# Reshaping a minibinder, swap by swap

Our target was the tetratricopeptide repeat protein 7 N-terminal domain-containing protein from Polyneoptera.

Target sequence: MAGRGRSCRIESEIEKSREESNWKKVVDLAEQLKLRSPDCECLANFLIGEGKLESFLEEFPPIDANISKARTGLTEAKRYLLSTANEQGRKAGVVLDANLLLGKLHYAMGMYEDSLNYYSQAELQTLTEKQLPSRGLRIVAESYAIKGKWKYRHSN

Starting binder: DDDDDDEEERKEIILEELKFFIDFVKPQIKKLEKKAKSSSEKKQIKKLKKEIKKFAVEMFSRNVPISAIKLNEILEKLNE

The structures here were all modelled, so every effect on binding is a prediction, not a measurement.

## 1. F21M + M59D

Against the target, F21M + M59D made for a far worse predicted binder. The binder's Phe21, in helix 1, had rested on the target's Ala141 and Ala145. Met59, in helix 2, had lain against the target's Tyr107, Ala145, Ile146 and Lys149. The variant found no reliable placement. Burying a charged aspartate in that largely nonpolar patch may have been costly, though we couldn't separate the swaps.

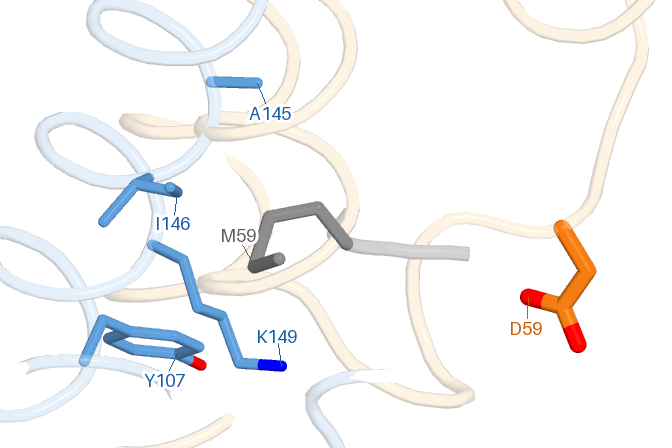
M59D laid onto the earlier pose, with the old side chain gray, the new one orange, and the target's Tyr107, Ala145, Ile146 and Lys149 blue. Each close-up shows one of several predicted models, with close polar atoms joined by dashes; the text goes by what most predictions agree on, which may be fewer bonds.

## 2. K11Q + I14G + M59V

Adding K11Q + I14G + M59V was expected to tighten binding, and this became the running best. In helix 1, Gln11 grazed the target's Tyr152 as lysine had, while Gly14 gave up isoleucine's contact with that ring. The binder's Glu7 now hydrogen-bonded to it. Val59 stayed against the target's Ala145, Ile146 and Lys149. Perhaps smaller side chains let the helices settle differently, but no single swap could claim the gain.

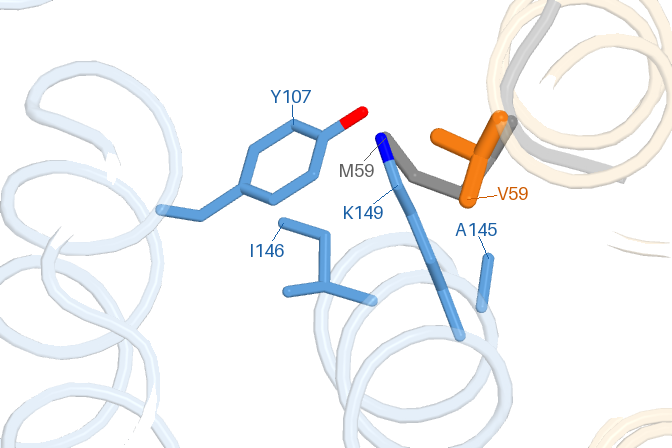
M59V beside the target's Tyr107, Ala145, Ile146 and Lys149.

## 3. N63E

Should the binder carry N63E, the prediction went, its affinity would hold about steady. The binder's Asn63, in a loop, had only brushed the target's Lys149 and Arg153. Glutamate formed salt bridges with both, but also came near the target's Asp64. Attraction and repulsion may have cancelled, and we kept the running best.

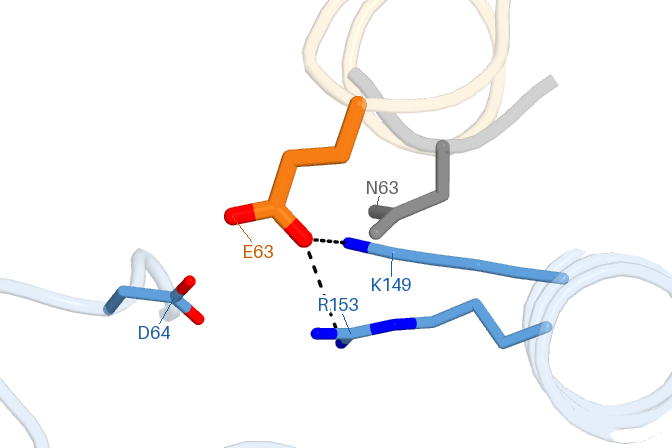
N63E with the target's Asp64, Lys149 and Arg153.

## 4. F55Y

Against the target, F55Y gave a much poorer modelled binder. Phe55, in the binder's helix 2, had nestled among the target's Lys104, Glu142, Ala145 and Ile146. With tyrosine, no dependable complex emerged. And the only difference was a hydroxyl, which suggested a site with no room or no suitable partner for a polar tip.

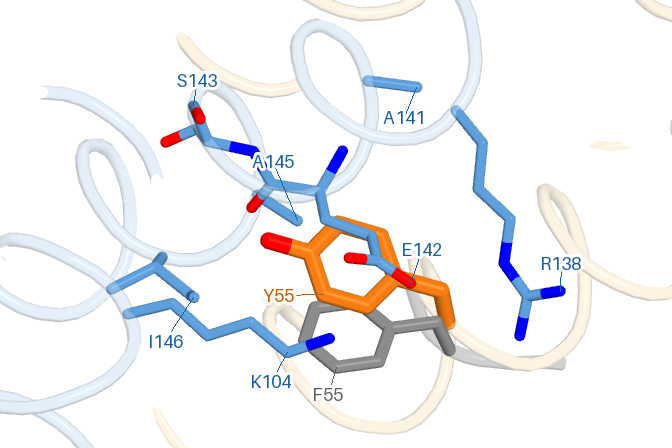
F55Y laid onto the earlier pose, near the target's Lys104, Glu142, Ala145 and Ile146.

## 5. E17R + F20L + Q28N

Adding E17R + F20L + Q28N was predicted to weaken binding sharply. All sat in the binder's helix 1. Glu17 had paired with the target's Lys151, Phe20 had leaned on its Tyr144, and Gln28 had hydrogen-bonded to its backbone at Lys130 and Leu132. The variant's position was left uncertain. Arginine would face like charges and the shorter side chains might fall short, so there were several suspects.

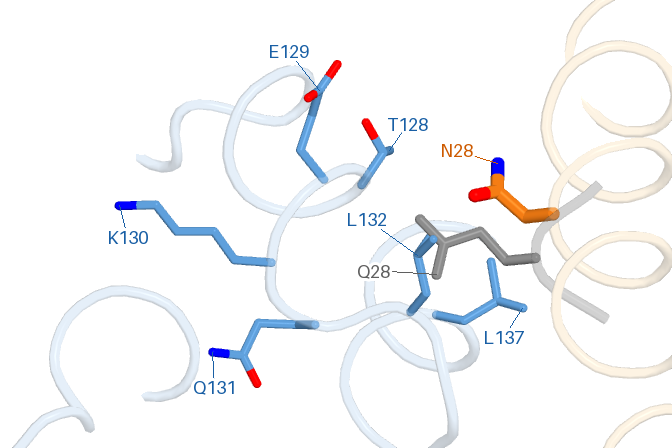
Q28N beside the target's Lys130, Gln131, Leu132 and Leu137.

## 6. I13Y + R62F

With I13Y + R62F on the binder, computed affinity fell a long way. In helix 1, Ile13 had touched the target's Lys151, whereas tyrosine met Ser155 instead. In the loop, Arg62 had touched the target's Ile63, and phenylalanine found no lasting partner. Neither ring preserved the old contact, although that alone hardly explained so large a drop.

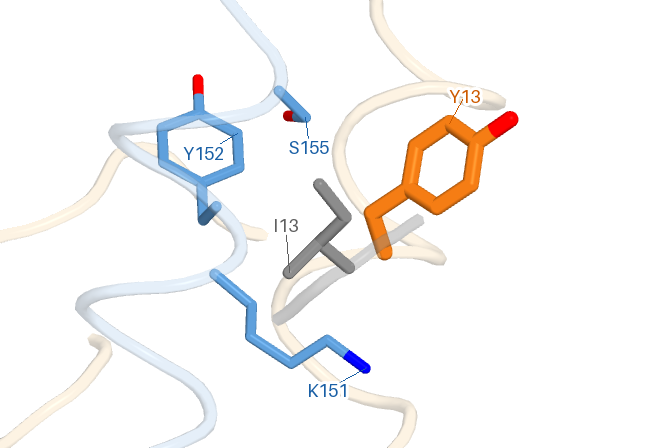
I13Y with the target's Lys151, Tyr152 and Ser155.

## 7. G14F + F55K

Against the target, G14F + F55K made for a far weaker binder in the prediction. The binder's Gly14 had just skimmed the target's Gly148, and a ring there may have crowded the helices. Lysine at 55 replaced the binder's well-seated phenylalanine with a positive charge near the target's Lys104. Either could explain why no convincing pose appeared.

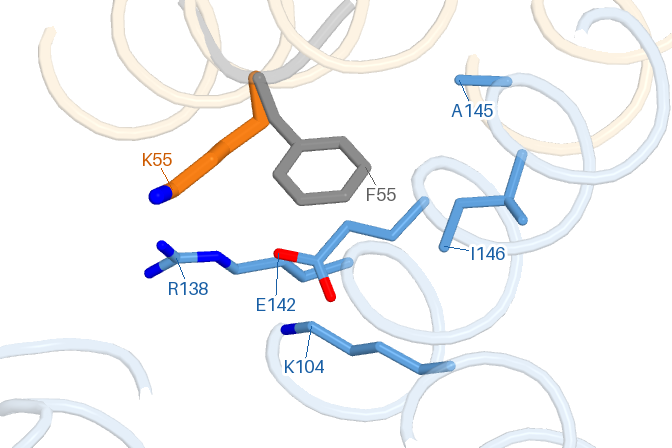
F55K laid onto the earlier pose, among the target's Lys104, Arg138, Glu142, Ala145 and Ile146.

## 8. E17S + E51Q

Adding E17S + E51Q was expected to loosen binding greatly. The binder's Glu17 had formed a salt bridge with the target's Lys151, and Glu51, in helix 2, had done likewise with Arg138. Both replacements were neutral, and the variant could not be placed with confidence. Presumably those positive target residues favored acidic partners, though we couldn't apportion the loss.

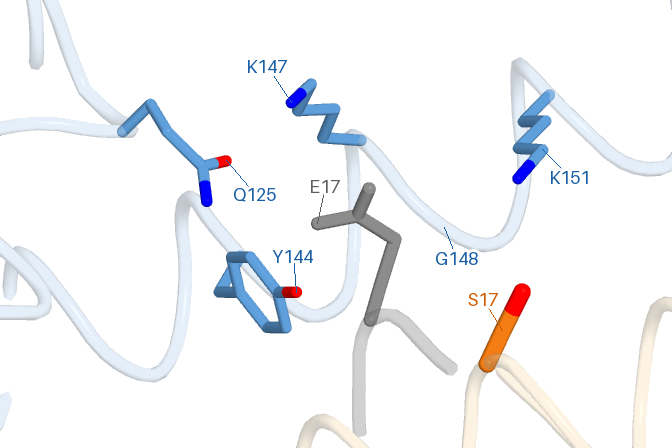
E17S near the target's Tyr144, Lys147, Gly148 and Lys151.

## 9. D4S + L32R + F55R

Should the binder carry D4S + L32R + F55R, its affinity was forecast to plunge. In helix 1, Asp4 had made no lasting contact, and Leu32 had only brushed the target around Leu132 and Ser134. No trustworthy complex formed. Suspicion fell on Arg55, since the binder had again traded that nonpolar ring for something more polar, but the swap wasn't tested alone.

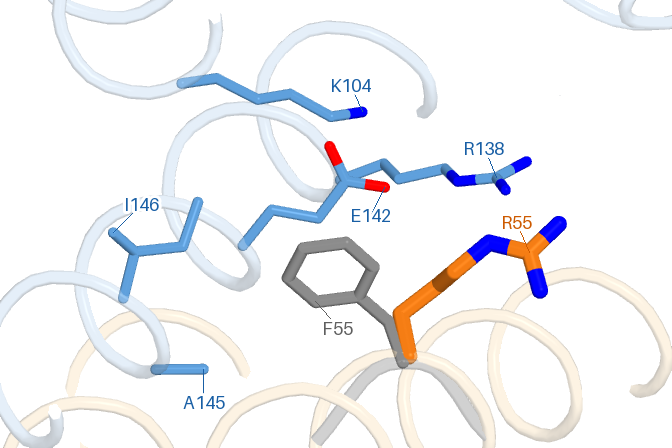
F55R laid onto the earlier pose, with the target's Lys104, Arg138, Glu142, Ala145 and Ile146.

## 10. E17N + K47I

Against the target, E17N + K47I produced a much worse predicted binder. The binder's Asn17 hydrogen-bonded to the backbone of the target's Gly148, but the salt bridge to Lys151 was gone. Position 47, in helix 2, stayed clear of the target as either residue. The likeliest reading was that a neutral hydrogen bond couldn't replace glutamate's charge.

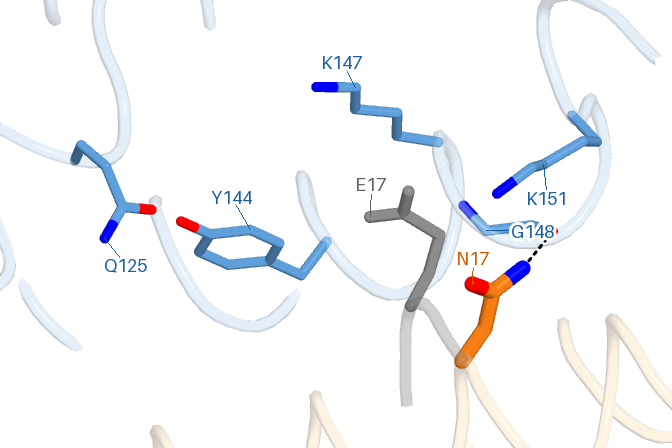
E17N beside the target's Lys147, Gly148 and Lys151.

## 11. R62D

Adding R62D was predicted to strengthen binding, and it joined the running best. Like arginine, the binder's Asp62 touched the target's Ile63. It also formed a salt bridge with the target's Lys149 and hydrogen-bonded to the backbone of its Asp64. Those gains apparently outweighed the nearby like charge of Asp64, so an acid suited this loop position better than it had its neighbor.

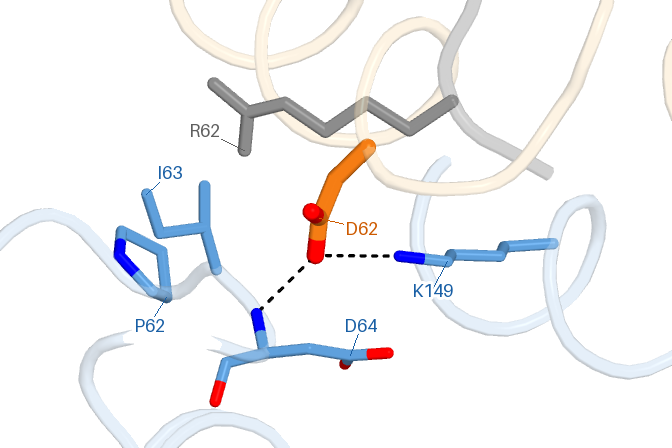
R62D with the target's Pro62, Ile63, Asp64 and Lys149.

## 12. F21I + Q44M

With F21I + Q44M on the binder, expected affinity fell. Ile21 kept phenylalanine's contacts with the target's Ala141 and Tyr144. In helix 2, Gln44 had grazed the target's Glu19 and Glu20, while methionine settled against Glu19 and Ser134. Farther off, the binder's Glu7 let go of the target's Tyr152, and Glu17 lost a salt bridge to Lys147. Those losses may have mattered, since the local contacts offered little explanation.

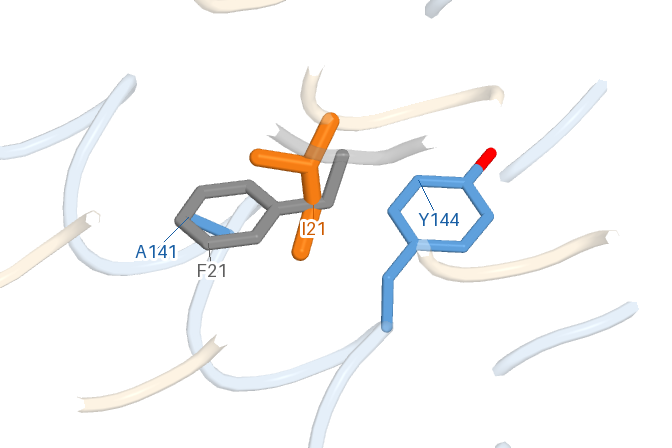
F21I against the target's Ala141 and Tyr144.

## 13. L18F + I69K

Against the target, L18F + I69K made for a better modelled binder, our new running best. Leu18, in the binder's helix 1, had made no sustained contact, but phenylalanine reached the target's Tyr144 and Ala145. Position 69, in helix 3, was off the interface before and after. The added nonpolar contact looked the likelier cause, though lysine could have helped indirectly.

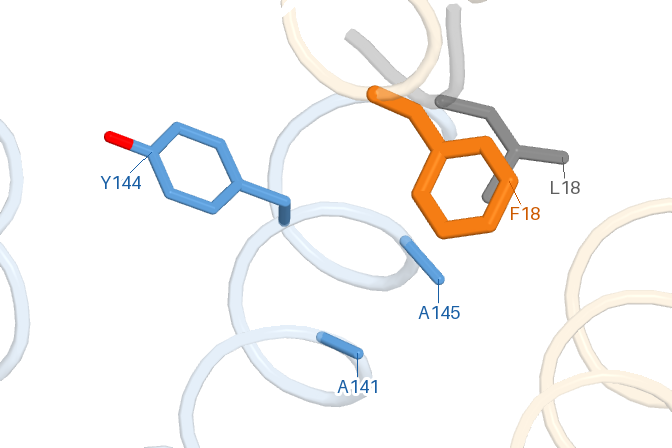
L18F with the target's Ala141, Tyr144 and Ala145.

## 14. R10E + F24M + F60L

Adding R10E + F24M + F60L was expected to make binding far weaker. In the binder's helix 1, Arg10 had hydrogen-bonded to the target's Tyr152 and Ser155, and Phe24 had covered its Thr128 and Glu129. Phe60, in helix 2, had lain over the target's Ala145 and Gly148. No secure pose remained. Reversing a charge while removing both rings may have cost too much together.

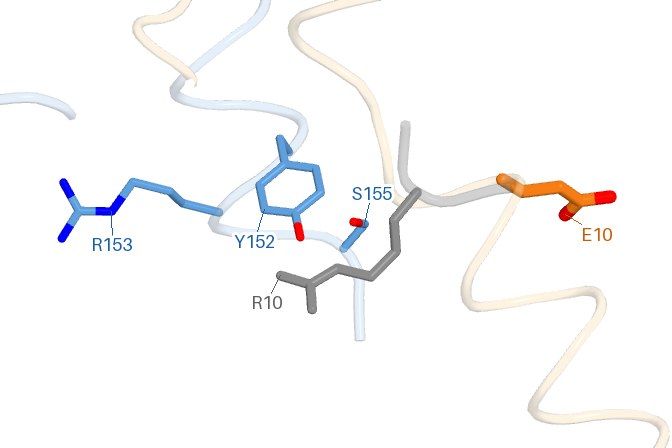
R10E laid onto the earlier pose, near the target's Tyr152, Arg153 and Ser155.

## 15. F60L

Should the binder carry F60L alone, its affinity was predicted to fall. Leucine still touched the target's Ala145, but exchanged Gly148 for Lys149. A flat ring probably covered the patch left open by alanine and glycine better than a branched chain did. The loss was smaller than in the previous variant, implicating the other swaps there too.

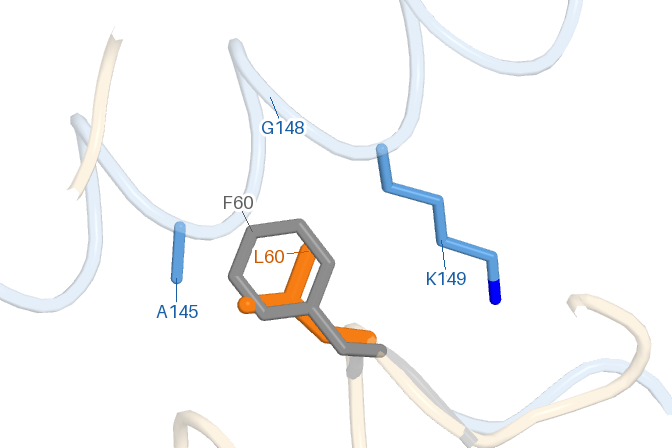
F60L beside the target's Ala145, Gly148 and Lys149.

## 16. F21G + L32K

Against the target, F21G + L32K yielded a better predicted binder and became the running best. The binder's Phe21 had contacted the target's Thr128, Val140, Ala141 and Tyr144, whereas glycine merely skimmed Tyr144. Leu32 had touched the target's Ser134, while lysine hydrogen-bonded to the backbone of Leu132 and lay along Pro133 and Leu137. So the ring was dispensable here, perhaps because Phe18 now sat nearby, but neither swap was isolated.

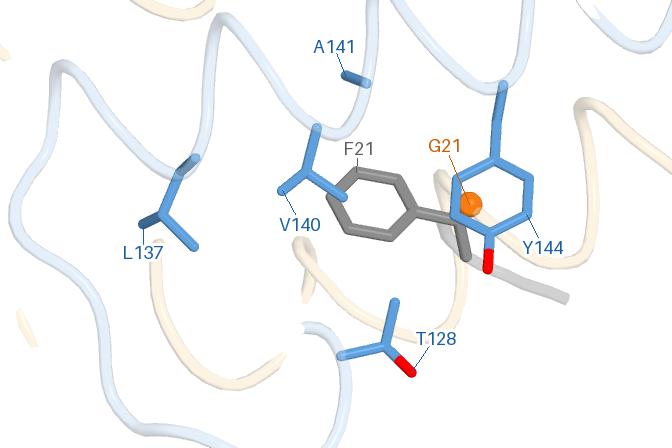
F21G with the target's Thr128, Leu137, Val140, Ala141 and Tyr144.

## 17. F60T + V64F

Adding F60T + V64F was computed to weaken binding severely. Threonine took away the binder's ring over the target's Ala145 and Gly148. In the loop, the binder's Val64 had fitted against the target's Lys149 and Tyr152, where phenylalanine may have been too bulky. The variant had no credible placement, and we couldn't tell which swap mattered more.

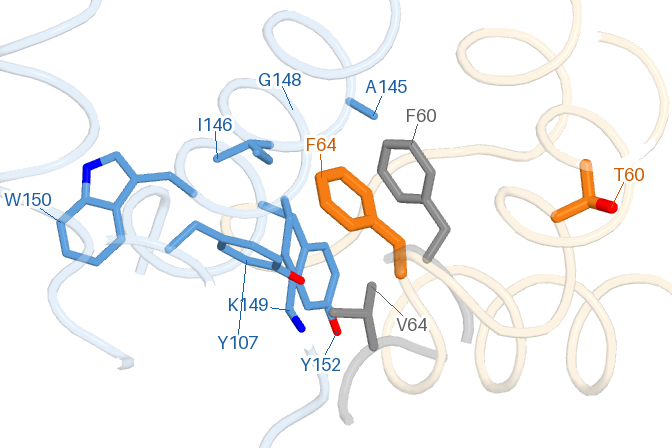
V64F + F60T laid onto the earlier pose, by the target's Ala145, Gly148, Lys149 and Tyr152.

## What this target wants

The best design overall was variant 16, carrying K11Q + I14G + L18F + F21G + L32K + M59V + R62D + I69K. Its predicted binding was far better than the start's, with a confidently modelled interface.

Final binder: DDDDDDEEERQEIGLEEFKFGIDFVKPQIKKKEKKAKSSSEKKQIKKLKKEIKKFAVEVFSDNVPISAKKLNEILEKLNE

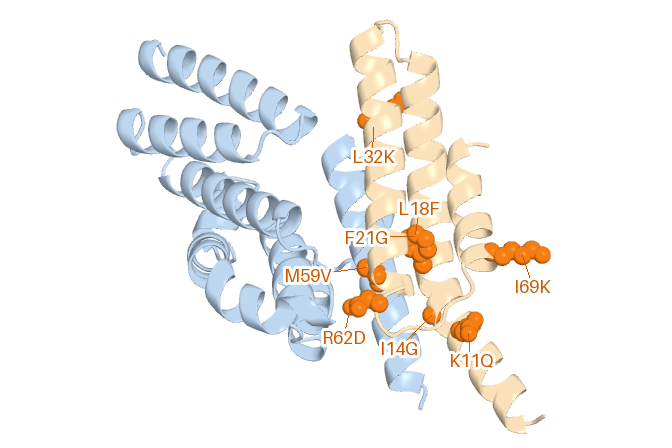
The final complex, with the target pale blue, the binder pale orange and the changed side chains as orange spheres.

So what did the predictions favor? At the center, they favored nonpolar cover around the target's Ala145, supplied by the binder's Phe18, Phe55, Val59 and Phe60. Single swaps supported phenylalanine at 55 and 60 most directly.

Around that core, they favored binder acids facing positive target residues: Glu17 at Lys147 and Lys151, Glu51 at Arg138, and Asp62 at Lys149. Only Asp62 was tested alone.

At the edges, the favored design held the target's Leu132 backbone with the binder's Gln28 and Lys32, with Phe24 alongside. The binder's Glu7, Arg10 and Val64 gathered around the target's Tyr152. Glycine was accommodated at binder positions 14 and 21.

The predictions argued against polar or charged groups at binder position 55, removing the acid at 17, and giving up the ring at 60. More tentatively, they disfavored aspartate at 59 and bulky rings at 13, 14, 62 or 64. And as Glu63 showed, extra salt bridges did not guarantee a predicted gain.